The surface this nanobody covers on a protein phosphatase from Planctomycetota runs along a helix, through a short loop and into the start of another helix. It is largely nonpolar, with a few charged side chains and backbone groups open to hydrogen bonding. All structures and binding effects described here are computed predictions, and none has been measured.

Target sequence: MREIEPGRLWIGNSGDLQDPARWLPLNVEAVVELADSEPAAHLPRHLIHCRFPLADGGENPDWLIRIAAQTVADLIRDRIPTLVACAWGMSRSLVTVATGLALVRRSSIRQELLSLTATGPADVSPALVAQFQAVCERA

Starting nanobody: QVQLQESGGGLVQAGGSLRLSCAVSGISFSKLNHYWYRQAPGKQRELVAIILRSGFILYADSAKGRFTISRDNTKNTVYLQMDNLKPEDTAVYYCNARLGYAQYWGQGTQVTVSS

Modelled complex:
């Protein structure tokens, strides 16, 4: 689990979701699950809990990408302490958070990915990036 | 023992080209993500280019269109081809390799671009 914005934004994996003791003390208020095959997390009812079942590749429906990216962007914009997680925290979470940051900052997804891949493990799917760019960066 | 050894730095006139190399030993090269950083005098170290183990590549805006990162798995070497060099590219360039959260750094190689 890695901190992206101090006290406001984290990227994690399925192990972090199964062990809330790792992040509840951090005052996380929202959890965004992005894995399409992991068992559902059982989280405290007071949390905002969103689940967007993204595949790690280019086969996701455009509407699913849009709503996942916009949800993360809205949470970032409103400064809600948010944990974004997929299976390994190395592709789907990185791309979705990069897209959310790009939307808020009016920057490019690739530029945000450049910074995020420096924070920890990364194994980003090129097809996933291309799809997020096509859906979220085009006017 | 993991070792990263940069080479190919030097003095070059503006508009010229250099090719930096980073030879890696003591670790499985194919599992690494590779990063080039640079640090100009009095400035913070900045990220220039990334090549992930999958071959996925990212460039900083300052590098786009002028720099090309690549690797040769048979030589366990990462390259940074730098074209159309400008005086503001003058810096120490560092090779960085990562396996999960573990990081390994080279010693740096000086690139000086004269006007």
């Amino acid at each position: 689990m890695r901190e992206i914005e101090p006290g406001r934004l984290w990227i994690g994996n399925s192990g972090d979701l199964q062990d809330p003791a790792r992040w509840l003390p951090l005052n996380v208020e929202a959890v965004v699950e992005l894995a399409d095959s992991e068992p559902a997390a059982h989280l405290p009812r007071h949390l905002i809990h969103c689940r967007f079942p993204l595949a790690d590749g280019g086969e996701n429906p455009d509407w699913l990408i849009r709503i996942a990216a916009q949800t993360v962007a809205d949470l970032i914009r409103d400064r809600i302490p948010t944990l974004v997680a997929c299976a390994w925290g190395m592709s789907r979470s990185l791309v979705t958070v990069a897209t959310g940051l790009a939307l808020v900052r009016r920057s490019s997804i690739r530029q945000e990915l450049l910074s995020l891949t420096a924070t920890g493990p990364a194994d980003v799917s090129p097809a996933l990036v291309a799809q997020f760019q096509a859906v979220c960066e085009r006017a | 023992q993991v070792q990263l050894q940069e080479s190919g730095g030097g003095l070059v006139q503006a508009g010229g080209s250099l090719r930096l190399s980073c030879a890696v030993s003591g670790i499985s090269f194919s599992k690494l993500n590779h990063y080039w950083y640079r640090q100009a005098p009095g400035k913070q170290r900045e990220l220039v280019a990334i090549i992930l183990r999958s071959g996925f590549i990212l460039y900083a805006d300052s590098a786009k269109g002028r720099f090309t990162i690549s690797r040769d798995n048979t030589k366990n070497t990462v390259y940074l081809q730098m074209d159309n060099l400008k005086p503001e590219d003058t810096a120490v360039y560092y090779c960085n390799a990562r396996l999960g959260y573990a990081q390994y750094w080279g010693q740096g190689t000086q690139v000086t671009v004269s006007s």

Numbering is sequential along each chain and follows no antibody scheme. The starting nanobody is the initial working design.

The first design makes the replacement Lys31Leu in CDR1, where the lysine has no lasting contact with the target. Predicted binding is about the same. The leucine finds no partner either, and the working design keeps its lysine.

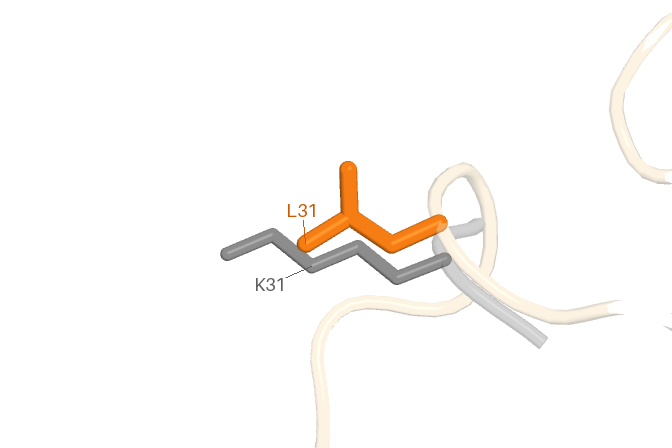
Lys31Leu, with the old side chain gray and the new one orange; target residues, blue in close-ups, are too distant to appear here. In every panel, a dashed line is a polar contact in that particular model; the text follows the consensus of the predictions, so the two can differ.

Arg98Gln changes a CDR3 arginine that rests against target Ala118 and hydrogen-bonds to its backbone. Computed binding goes down. The variant cannot be placed on the target with confidence, and perhaps the shorter glutamine fails to reach that backbone near the end of the helix. Arginine stays.

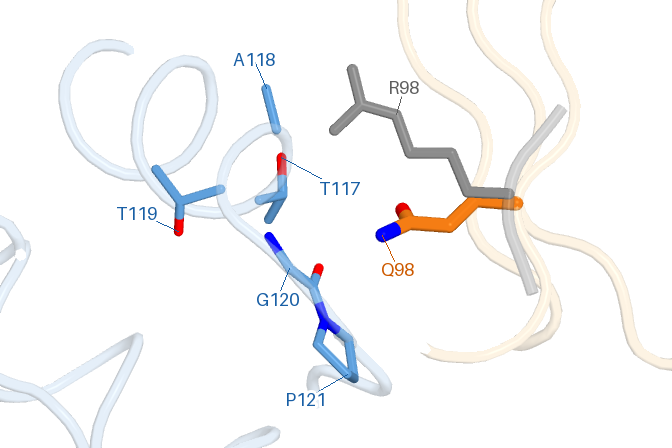
Arg98Gln beside target residues Thr117 through Pro121.

In CDR2, Leu52Gly removes a side chain that lies against Ala122 and Val124 of the target loop. Predicted binding is much weaker, and no reliable binding arrangement emerges. Glycine probably leaves a gap over these nonpolar residues and may also loosen CDR2. The replacement is dropped.

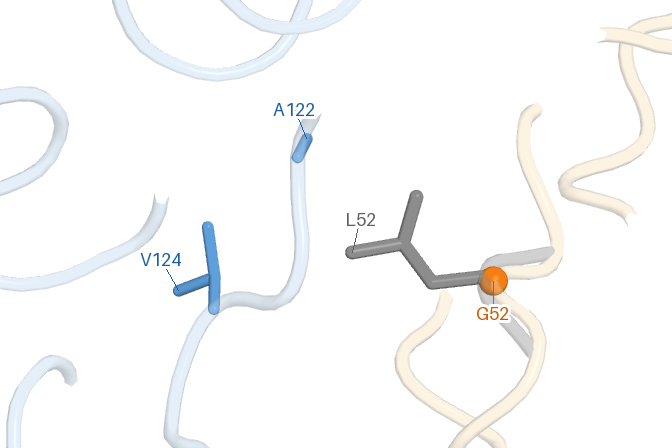
Leu52Gly laid onto the earlier design's pose, with target Ala122 and Val124.

Ile57Pro alters a CDR2 residue whose backbone hydrogen-bonds to target Arg110. It is predicted to stabilize the complex. The bond persists, binder Ile50 and Leu58 both gain contact with target Thr117, and binder Leu52 loses its packing against target Val124. Proline restricts the backbone, so it may hold CDR2 in a shape that suits the helix. This becomes the working design.

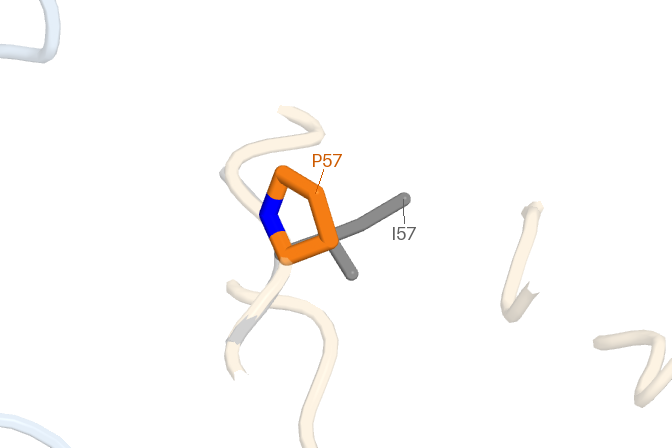
Ile57Pro, with no target residue near enough to draw.

Next door, Leu58Trp replaces a leucine nestled against Arg110, Leu113, Leu114 and Thr117 of the target helix. The predicted effect is strongly negative. The nanobody takes up a different position, with the tryptophan against target Leu24 and His46, which suggests that the large ring does not fit the original site. Leucine is retained.

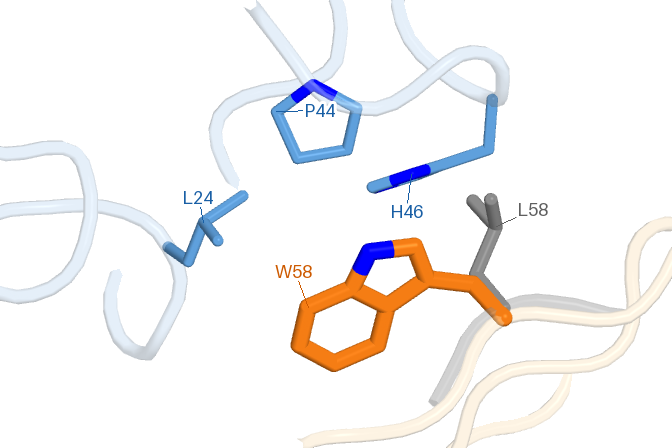
Leu58Trp with the old binder laid onto the new pose, near target Leu24, Pro44 and His46.

Leu58Glu puts an acidic side chain in place of the same helix-facing leucine. Computed binding falls sharply, and the model finds no convincing way to seat the variant. Although target Arg110 is nearby, the cost of burying a charge against target Leu113 and Leu114 probably outweighs any attraction. The working design is unchanged.

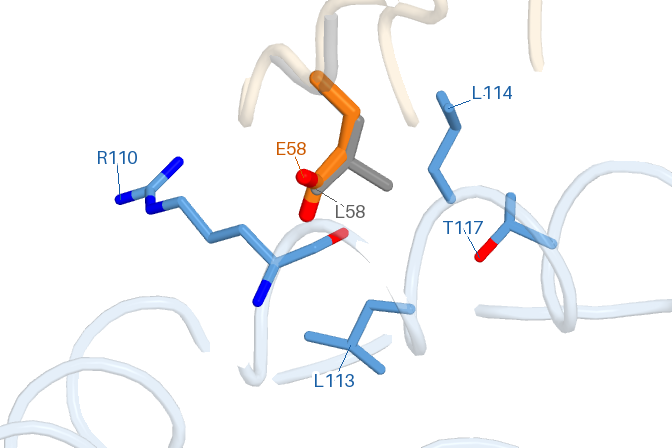
Leu58Glu laid onto the earlier pose, with target Arg110, Leu113, Leu114 and Thr117.

Phe56Asp replaces a CDR2 ring that touches target Arg110, Val124, Pro126 and Val129. It is predicted to destabilize the complex greatly, and the variant's placement is uncertain. A small, charged aspartate is likely a poor cover for this mostly nonpolar patch, and it is not kept.

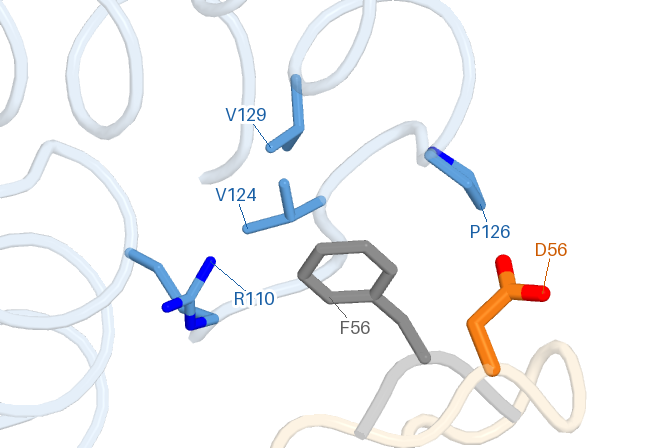
Phe56Asp with target Arg110, Val124, Pro126 and Val129.

Leu58Val shortens the side chain that meets target Arg110, Leu113, Leu114 and Thr117 while keeping it nonpolar. Predicted binding is far weaker, again without a dependable arrangement of the two proteins. Taken with tryptophan and glutamate, this suggests that the site needs leucine's length and shape as well as its hydrophobicity. Leucine remains.

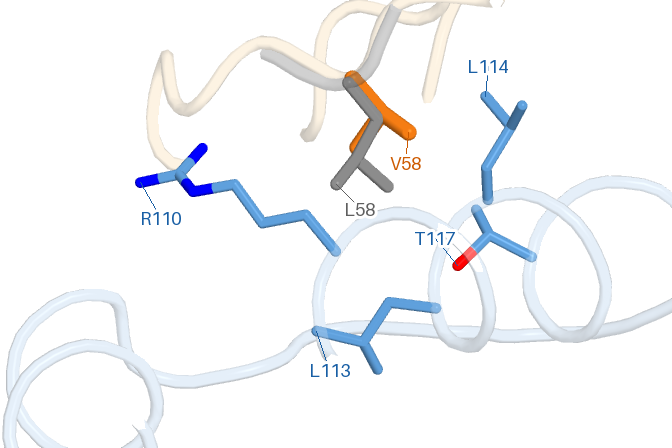
Leu58Val laid onto the earlier pose, with target Arg110, Leu113, Leu114 and Thr117.

In CDR1, Tyr35Val replaces a tyrosine that leans on target Thr117 and hydrogen-bonds to its backbone. The predicted effect is roughly neutral. Valine makes no persistent contact, but binder Ile50 and Arg98 now pack against target Ala118, and binder Leu52 against target Val124, which may offset the loss. The working design keeps tyrosine.

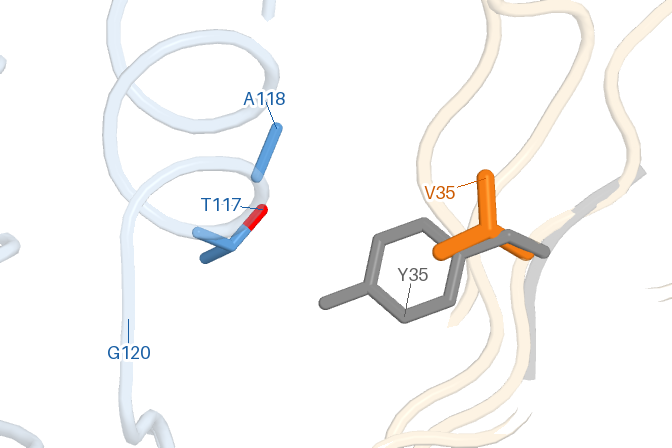
Tyr35Val with target Thr117, Ala118 and Gly120.

Arg53Gln changes a CDR2 arginine that lies against target Asp123 and forms a salt bridge with it. Computed binding holds about level. Glutamine still touches the aspartate without the charge pairing, so the bridge seems to add little, as is common where water competes for the charges. Arginine is left in place.

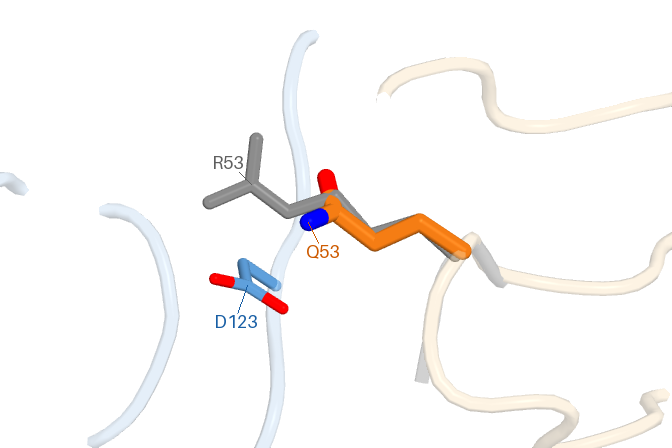
Arg53Gln beside target Asp123.

Leu52Val trims a leucine that, in the working design, only grazes target Thr117, Ala122 and Val124. The predicted effect is negative. Valine still brushes Thr117 and Val124 but no longer Ala122, while binder Ile50 gains contact with target Ala118. Together with the larger loss for glycine, this suggests that reach toward the loop matters. Leucine stays.

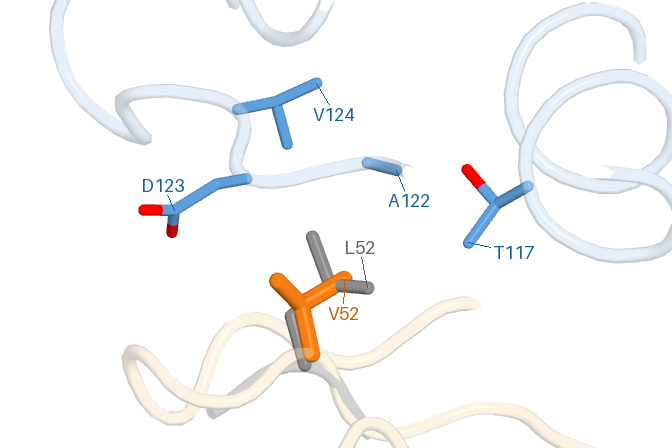
Leu52Val with target Thr117, Ala122, Asp123 and Val124.

Asn33Leu replaces a CDR1 asparagine that hydrogen-bonds to the backbone of target Ala122. Computed binding drops steeply. Leucine touches Ala122 but cannot form the bond. Binder Leu52 and Ser54 gain contact with target Val124 and Pro126, respectively, while binder Phe56 loses target Val124 and binder Leu58 loses target Thr117. The hydrogen bond probably helps align the interface, and asparagine is retained.

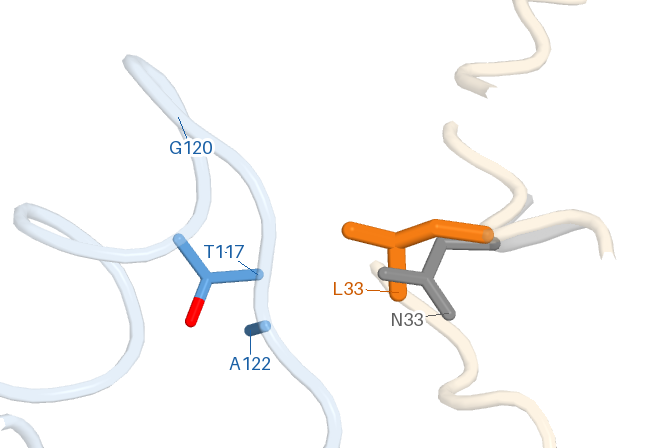
Asn33Leu with target Thr117, Gly120 and Ala122.

Lys31Leu returns, now alongside binder Pro57, with the lysine still making no sustained target contact. This time predicted binding is stronger, and the replacement joins the working design. Leucine also has no regular partner on the target, so the contacts explain neither the gain nor the difference from the earlier attempt.

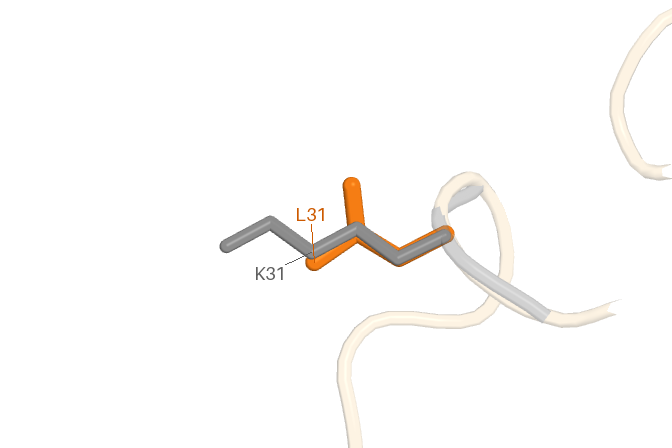
Lys31Leu, with no target residue close enough to show.

Phe56Leu puts a smaller nonpolar side chain in place of the ring lying on target Arg110, Val124, Pro126 and Val129. The predicted effect is positive. Leucine keeps only Pro126 and Val129, but binder Leu52 settles against target Ala122 and Val124, and binder Ser54 gains a hydrogen bond to the Val124 backbone. Leucine may let CDR2 approach more closely while preserving the nonpolar cover that aspartate lacks. It is carried forward.

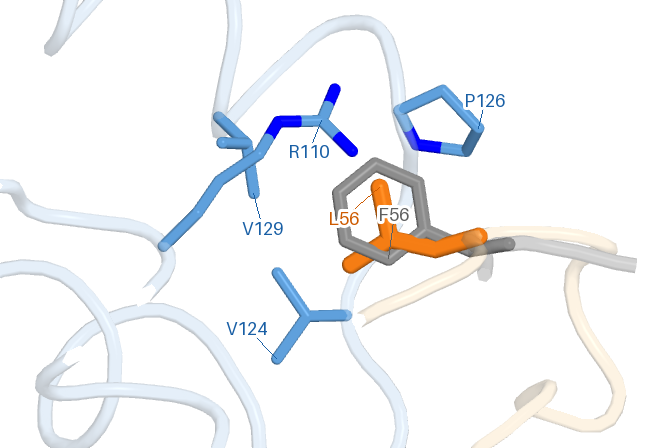
Phe56Leu with target Arg110, Val124, Pro126 and Val129.

Leu31Pro changes the CDR1 leucine that has no steady hold on the target. Predicted binding is essentially unchanged. Proline likewise makes no lasting contact, and the loop appears to tolerate its constraint. The working design keeps leucine.

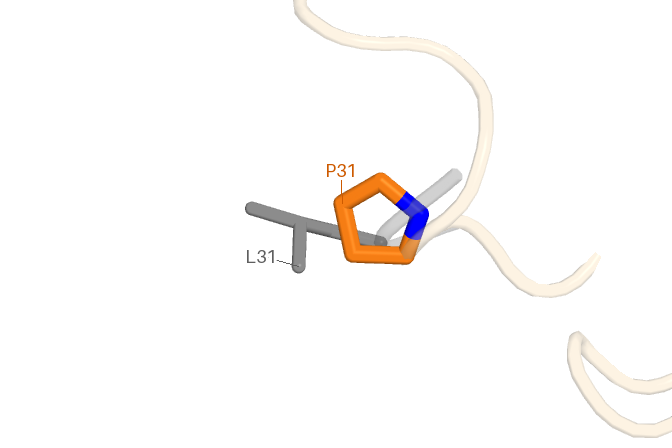
Leu31Pro, with no target residue within drawing distance.

Arg98Thr replaces the CDR3 arginine that hydrogen-bonds to the backbone of target Ala118. It is predicted to destabilize the complex. Threonine does not engage the target, although binder Leu56 gains contact with target Val124. Like glutamine, it probably lacks the reach to stand in for arginine, which stays.

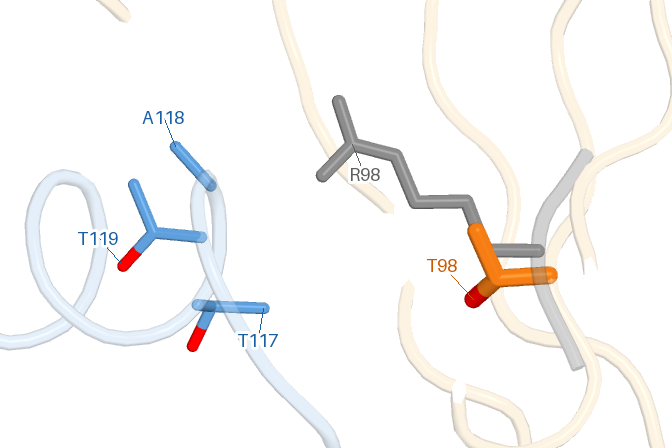
Arg98Thr with target Thr117, Ala118 and Thr119.

The best design overall carries Lys31Leu, Phe56Leu and Ile57Pro. Its predicted binding is far stronger than that of the starting nanobody, and its interface is modelled with confidence.

Final sequence: QVQLQESGGGLVQAGGSLRLSCAVSGISFSLLNHYWYRQAPGKQRELVAIILRSGLPLYADSAKGRFTISRDNTKNTVYLQMDNLKPEDTAVYYCNARLGYAQYWGQGTQVTVSS

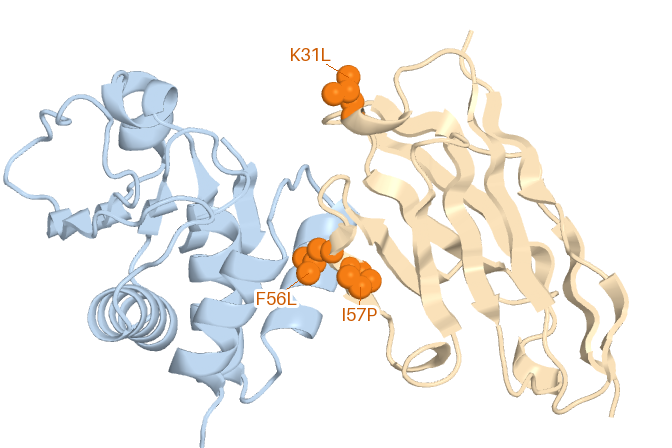
The whole final complex, with the target pale blue, the binder pale orange and the side chains that differ from the start as orange spheres.

Against this target, the predictions favor a CDR2 with closely fitted nonpolar side chains. On the binder, that means leucine at 58 against the target helix around Leu113 and Leu114, leucine at 52 over target Ala122 and Val124, and leucine at 56 on target Pro126 and Val129. Proline is favored at binder position 57, probably for its backbone shape. With that proline present, leucine at 31 is preferred to lysine for no evident reason, and proline at 31 does about as well.

The predictions also favor hydrogen bonds to the target's backbone, from binder Asn33 to target Ala122 and from the long binder Arg98 to target Ala118. Binder Tyr35 and the salt bridge of binder Arg53 each appear dispensable when replaced alone. The changes to avoid are an acidic residue at binder position 56 or 58, a much bulkier side chain at 58, a shorter one at 52, 58 or 98, and a nonpolar replacement for Asn33.